The target is an Hpt domain-containing protein from Propionibacteriaceae-unrelated Propionivibrio, possibly a single domain of it.

Target sequence: MNAVENARMTNPESRTEQPEGVFAIRNVRAQEALARFAGDRERYAHWLFDFTTHGPAAASQIRQAIANGSHEAAVNLTHALKGRTGMLGMTELHSIALSLEMTLKNGEPAVFWLDELERTAGEMSREILSVLGKDDT

Starting minibinder sequence: MTQDEIVDVILAAGRQGEAALEELERETENEGAETAIRFVRRLAERGVLDKFSDELLKRKIRAALDQDDPLEQSIALYEILRLYLAAAA

Predicted structure:
């Protein structure tokens, strides 16, 4: 029995509800993003879940770097978040991160884009959790 | 419905308030329209929607929605706001 058949027989996703769950998330272009994960819905869902903590945390880290005067760190963190959101199909967050990155590189006031980034990352996290997440506590 | 008409509906809903935009977002199946609705909601939430004339915003949003790729649409929409903020600074 090969790994593909094994995954079908034992994986809850074989019921098709979990793979279709990623397509129900608002503000995520899941079908396009999934191609970047070679169609691996489990891996894609894993990184969406990971974003629910590390996305908001990254936004907070960027604000902290700016507050500490660490310009290069802020630009690097923003660039990384832009890449991550783009890979995951989070087009709105990608656009906000791009705007913040350009704002930082141009030496323009960043507080508006920091606020947008934190707010929108939080909304994205809540949306992912509402669709894919179960609180098993 | 034409793209101009879609943008008019979105802007009218934005002037009414966030509830009208949320209802419009629920009703739309067009990905470009969803992106524009959310952008206009962001402008309203941040209190900057009133800083744009409807004529200017309609032209800019329509130009952004002429892009084929939803990511490029989103980038173009958020550039409207970024350039406004940079010029206002």
């Amino acid at each position: 029995m090969n790994a593909v058949e094994n995954a079908r027989m034992t994986n809850p996703e074989s019921r098709t509800e979990q793979p279709e769950g990623v397509f129900a998330i608002r503000n995520v272009r899941a079908q396009e993003a999934l191609a970047r994960f070679a169609g691996d819905r489990e891996r894609y869902a894993h990184w969406l879940f990971d974003f629910t903590t590390h996305g908001p945390a990254a936004a907070s880290q960027i604000r902290q770097a700016i507050a500490n005067g660490s310009h290069e760190a802020a630009v690097n963190l923003t660039h990384a978040l832009k890449g991550r959101t783009g890979m995951l199909g989070m087009t709105e967050l990608h656009s906000i991160a791009l705007s913040l990155e350009m704002t930082l590189k141009n030496g323009e006031p960043a507080v508006f884009w920091l606020d947008e980034l934190e707010r929108t990352a939080g909304e994205m996290s809540r949306e992912i959790l509402s669709v894919l997440g179960k609180d098993d506590t | 419905m034409t793209q101009d008409e879609i943008v008019d509906v979105i802007l009218a809903a934005g002037r009414q308030g966030e509830a009208a935009l949320e209802e419009l977002e629920r009703e739309t199946e067009n990905e470009g329209a969803e992106t524009a609705i959310r952008f206009v909601r962001r402008l309203a939430e941040r209190g900057v929607l009133d800083k744009f004339s409807d004529e200017l915003l309609k032209r800019k949003i329509r130009a952004a929605l002429d892009q084929d790729d939803p990511l490029e649409q989103s980038i173009a929409l958020y550039e409207i706001l970024r350039l406004y903020l940079a010029a206002a600074a």

All structures and binding effects described here, however plausible, are computed predictions rather than measurements.

The first trial replaces S with Q at binder position 74, in helix 5. The serine rests against target T91 and hydrogen-bonds to its backbone and to target S95. By the model, the variant is much less likely to bind. Q74 lies against target T91 and E92 without either hydrogen bond, which suggests that glutamine is too long for this close approach. The starting sequence remains the working design.

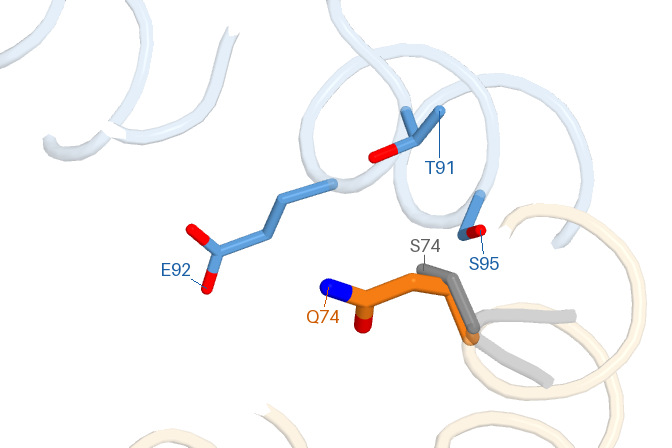
S to Q at position 74 beside target T91, E92 and S95, with the old side chain gray, the new one orange and target residues blue. In every panel, a dashed line is a polar contact in that particular model; the description keeps to bonds found in a majority of the models.

The next trial combines R to E at position 46, in helix 3, with P to W at position 70, in helix 5. R46 contacts target F112 and forms salt bridges with target D115 and E116, while P70 touches target R29. The pair is much less likely to bind, by the model, and has no reliable placement. Glutamate may be repelled by the acidic partners of R46, but its effect cannot be separated from that of the bulky tryptophan.

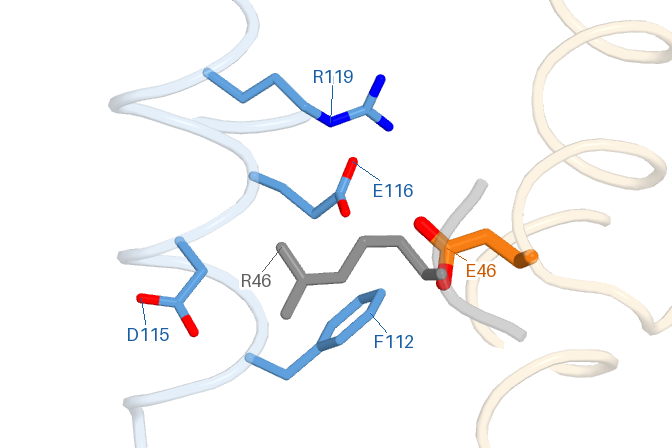
R to E at position 46, with target F112, D115, E116 and R119.

Trial 3 changes helix 3, with E to W at position 31 and E to Q at position 45. E31 forms a salt bridge with target R29, and E45 sits near the similarly charged target E123. The model rates binding much less likely and finds no dependable arrangement. Losing the salt bridge may outweigh any relief of repulsion, although neither replacement is tested alone.

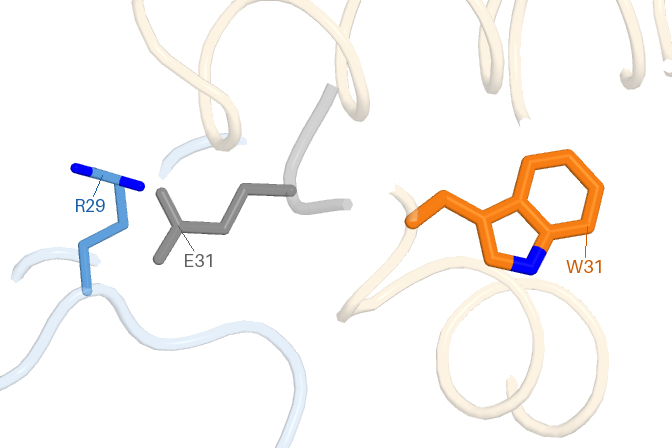
E to W at position 31 near target R29, overlaid on the earlier design's pose.

Trial 4 makes two loop replacements, N to D at position 30 and V to Y at position 48. Neither original residue touches the target consistently. This variant is more likely to bind, by the model, and becomes the working design. D30 stays off the interface, whereas Y48 reaches target F112. The added aromatic contact is a plausible cause, though the gain belongs to the pair.

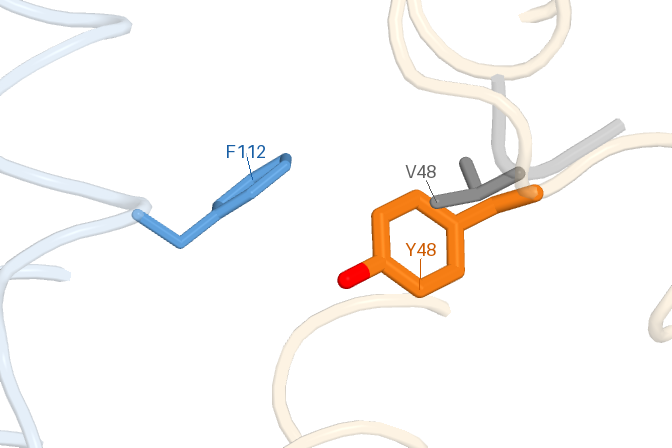
V to Y at position 48, with target F112.

Trial 5 pairs S to T at position 74 with L to F at position 85, both in helix 5. Here S74 hydrogen-bonds to target S95, and L85 lies against target F112 and W113. Binding is much less likely, by the model. T74 touches target T91 but lacks the hydrogen bond, and F85 keeps F112 but loses W113. Binder R46 also leaves target F112 and pairs with target E123. Either larger side chain could be disturbing the fit.

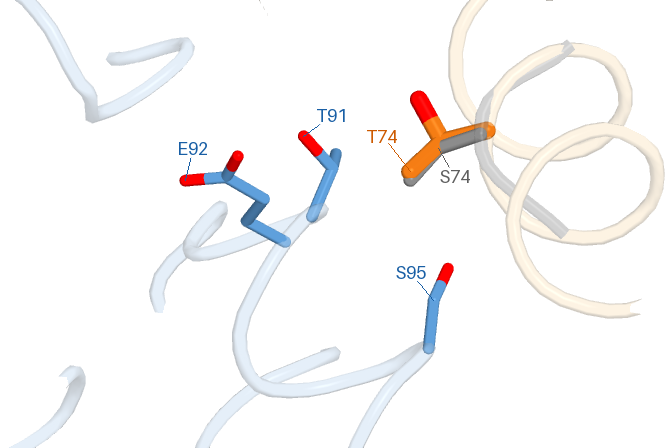
S to T at position 74, with target T91, E92 and S95.

In trial 6, the replacements are R to I at position 42 and R to Q at position 46. In helix 3, R42 forms salt bridges with target E92 and E123, and R46 pairs with target E116 and touches F112. The model finds the variant much less likely to bind and cannot place it with confidence. Neutral side chains cannot form these salt bridges, so the acidic patch probably needs positive charge opposite it.

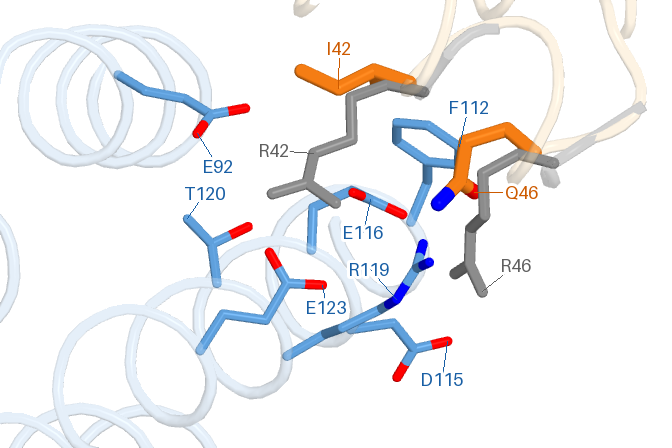
R to I at position 42 and R to Q at position 46, overlaid on the earlier pose, with target residues including E92, F112, E116 and E123.

Trial 7 combines R to H at position 42 with Y to K at position 78. R42 pairs with target E92 and E123. Y78, in helix 5, hydrogen-bonds to target E92 and also lies against S95, I96 and W113. By the model, binding becomes much less likely, and the pose is uncertain. Histidine is shorter than arginine and mostly uncharged, while lysine lacks tyrosine's broad ring, so either could be responsible.

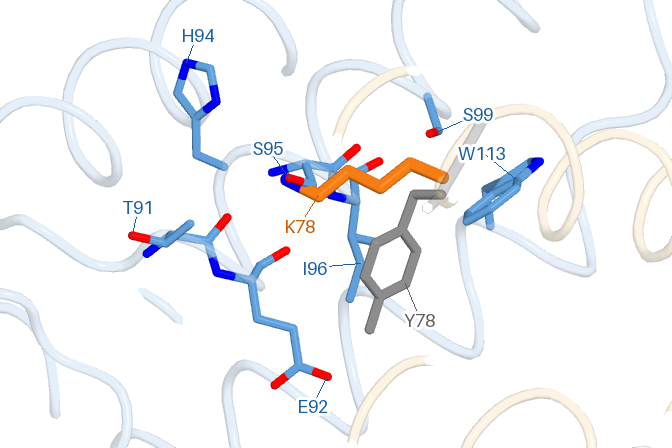
Y to K at position 78, overlaid on the earlier pose, with target residues including E92, S95, I96 and W113.

Trial 8 applies S to Q at position 74 to the working design carrying D30 and Y48, where the serine hydrogen-bonds to target S95. The result is much less likely to bind, by the model. Q74 touches target T91, E92 and S95, but this wider contact apparently cannot make up for the missing hydrogen bond.

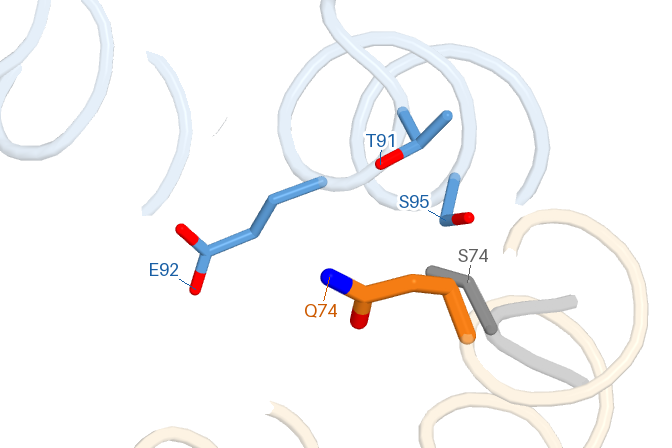
S to Q at position 74, with target T91, E92 and S95.

Trial 9 changes L to A at position 71, in helix 5, where the leucine rests against target T91 and H94. By the model, the variant is more likely to bind, and it becomes the working design. A71 only grazes target T91 and S95, so the contacts do not explain the gain. A smaller side chain may let the helix settle more comfortably.

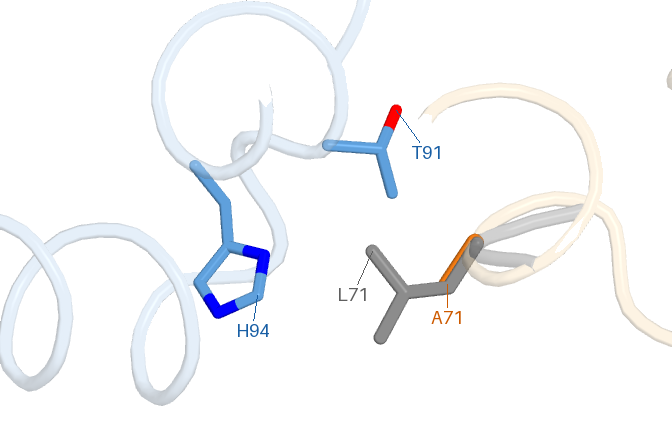
L to A at position 71, with target T91 and H94.

Trial 10 joins S to Q at position 74 with Y to S at position 78. S74 hydrogen-bonds to target S95, and Y78 spans target E92, S95, I96 and W113. The model judges binding much less likely and yields no trustworthy pose. The pair probably adds bulk where space is tight and removes it where a ring is needed.

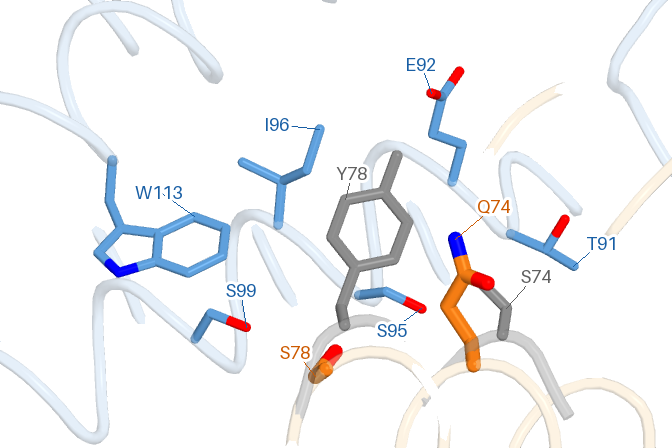
Y to S at position 78 and S to Q at position 74, overlaid on the earlier pose, with target residues including E92, S95, I96 and W113.

Trial 11 changes L to F at position 81, where the helix 5 leucine meets target F112 and W113. This replacement leaves the design much less likely to bind, by the model, with no secure placement. Both side chains are hydrophobic, so shape is the likely cause: a rigid ring may not fit where leucine does.

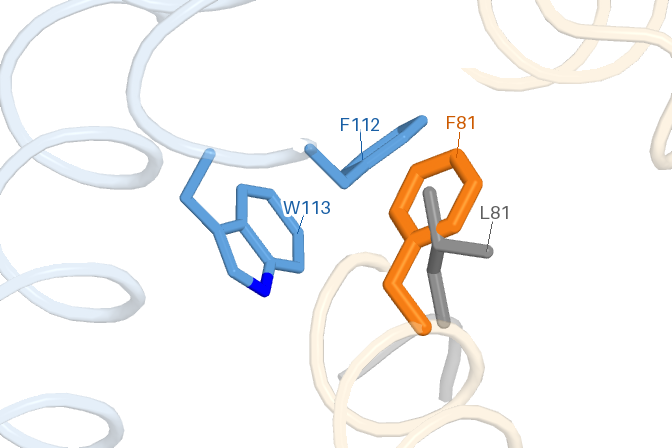
L to F at position 81, overlaid on the earlier pose, with target F112 and W113.

Trial 12 combines Q to N at position 67 with Y to S at position 78. Q67 is a loop residue without lasting target contact, while Y78 hydrogen-bonds to target E92 and covers S95, I96 and W113. By the model, the variant is much less likely to bind, and its position is unresolved. The missing tyrosine is the stronger suspect, given its many partners.

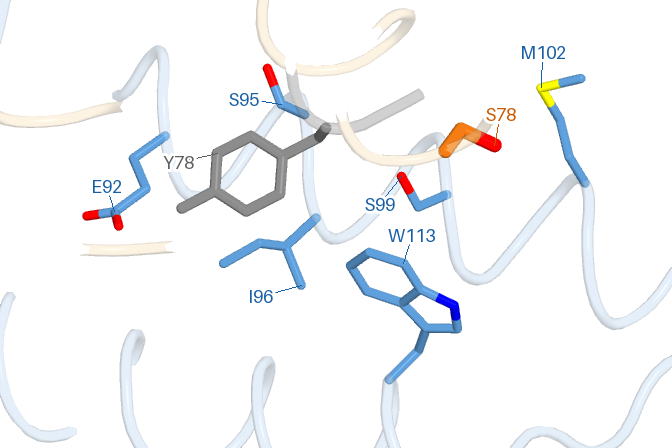
Y to S at position 78, overlaid on the earlier pose, with target E92, S95, I96, S99, M102 and W113.

Trial 13 makes S to Q at position 74 in the working design that now includes A71. The serine still hydrogen-bonds to target S95. Binding is much less likely, by the model. Q74 touches target T91 and E92, binder Y78 loses contact with target S95, and binder E45 gains a salt bridge with target R119. The smaller neighbor at position 71 evidently does not make glutamine acceptable.

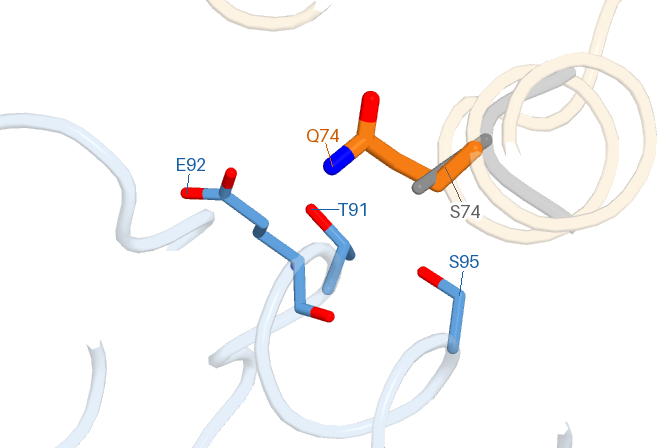
S to Q at position 74, with target T91, E92 and S95.

Trial 14 couples E to Q at position 27, a helix 2 site with no regular target contact, to S to Q at position 74, the hydrogen-bond partner of target S95. The model makes this pair much less likely to bind. Q27 remains away from the target, and Q74 meets target T91 and E92 without the hydrogen bond, which is probably enough to explain the loss.

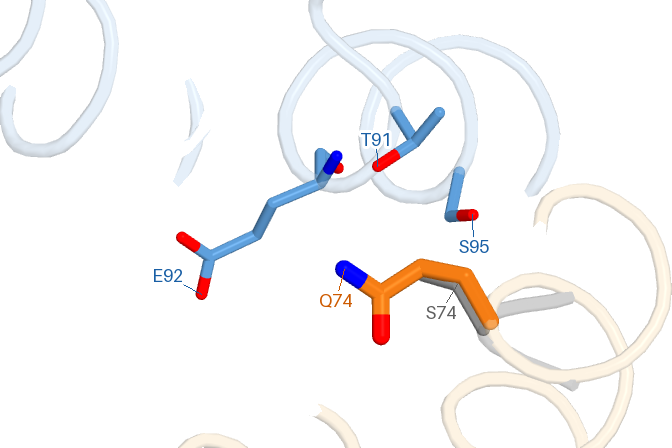
S to Q at position 74, shown among target T91, E92 and S95.

Trial 15 combines I to V at position 37, in helix 3, with S to Q at position 74. I37 has no persistent target contact, and S74 bonds to target S95. By the model, this variant is much less likely to bind. V37 stays out of the interface, while Q74 again trades the hydrogen bond for contact with target T91 and E92, the probable cause.

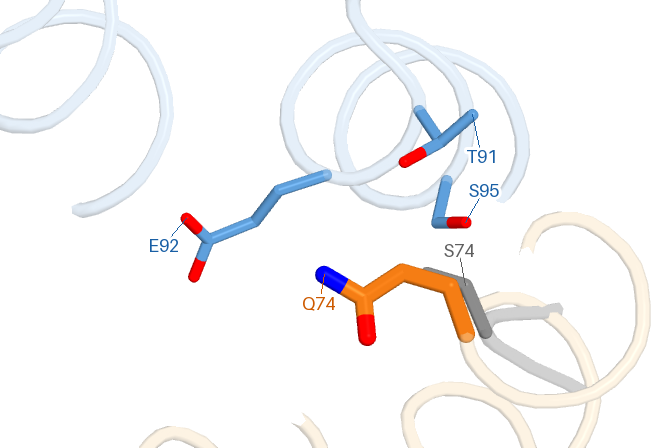
S to Q at position 74, next to target T91, E92 and S95.

Trial 16 tests Y to S at position 78 alone. The tyrosine hydrogen-bonds to target E92 and rests against S95, I96 and W113. The variant is much less likely to bind, by the model, and cannot be reliably positioned. Serine keeps a hydroxyl but probably lacks the reach and surface that this site requires. This replacement alone could account for the losses in trials 10 and 12.

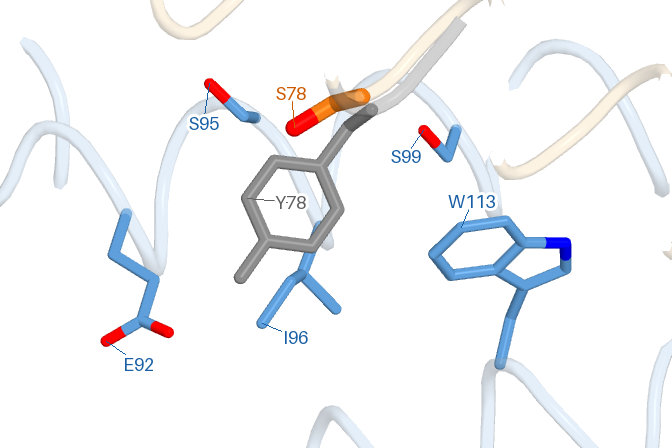
Y to S at position 78, overlaid on the earlier pose, with target E92, S95, I96, S99 and W113.

Trial 17 tests L to F at position 85 alone, where leucine contacts target F112 and W113. The model considers binding much less likely and gives no well-defined pose. Leucine's branched shape seems to suit these aromatics better than another ring does. Since F85 is harmful by itself, trial 5 does not establish the effect of threonine at position 74.

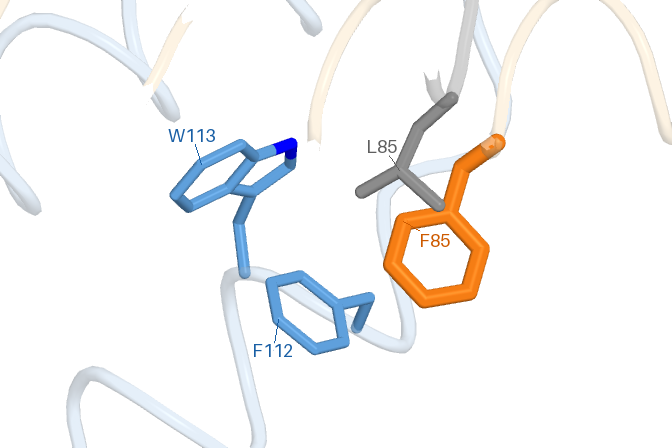
L to F at position 85, with target F112 and W113.

Trial 18 combines R to Y at position 38 with L to Y at position 81. R38, in helix 3, hydrogen-bonds to target N27 and touches E92, while L81 meets target F112 and W113. Binding is much less likely, by the model, and the placement is unclear. Y81 may crowd the site as F81 appears to, leaving the effect of Y38 unknown.

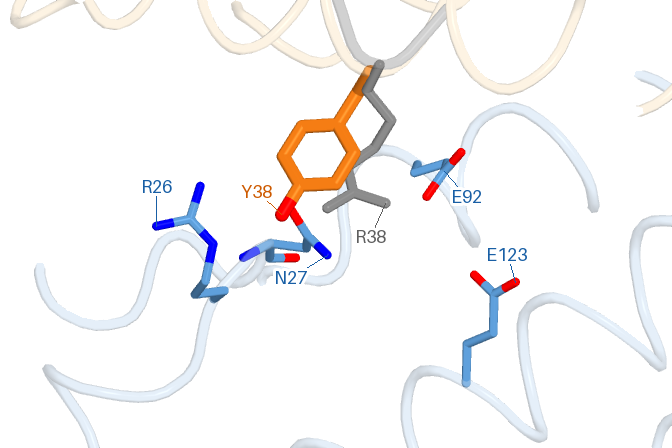
R to Y at position 38, overlaid on the earlier pose, with target R26, N27, E92 and E123.

The best design overall is the working design from trial 9, carrying N to D at position 30, V to Y at position 48 and L to A at position 71. By the model, it is much more likely to bind than the starting design, and its interface is confidently predicted.

Final sequence: MTQDEIVDVILAAGRQGEAALEELERETEDEGAETAIRFVRRLAERGYLDKFSDELLKRKIRAALDQDDPAEQSIALYEILRLYLAAAA

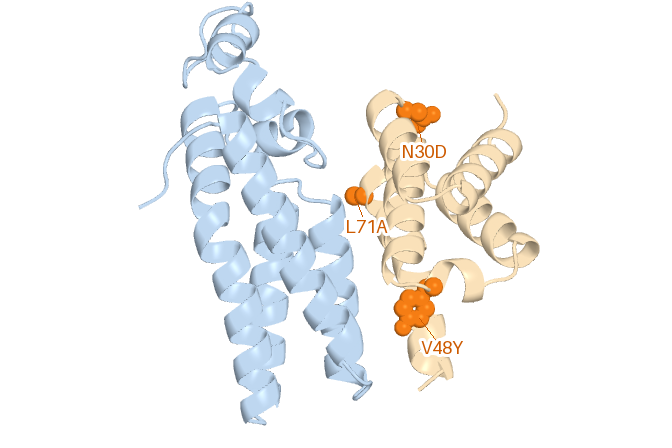
The final complex, with the target pale blue, the binder pale orange and side chains that differ from the start as orange spheres.

The predictions favor a binder whose helix 5 lies closely along the target, with a small hydrogen-bonding serine at position 74 facing target S95 and a tyrosine at position 78 spanning target E92, I96 and W113. They favor leucines at positions 81 and 85 against target F112 and W113, and alanine over leucine at position 71. A tyrosine at position 48 that reaches target F112 also appears useful, although it is tested only together with D30.

On helix 3, the predictions favor keeping R42 and R46 opposite target E92, E123 and E116, R38 beside target N27, and E31 opposite target R29, though this evidence comes only from paired replacements. Binder I75 and R82, which contact target L98 and M102 respectively, also support the modelled interface but are never varied. The changes to avoid are glutamine at position 74, loss of the ring at position 78, aromatic side chains at positions 81 and 85, and probably removal or reversal of the positive charges facing the target's acidic patch.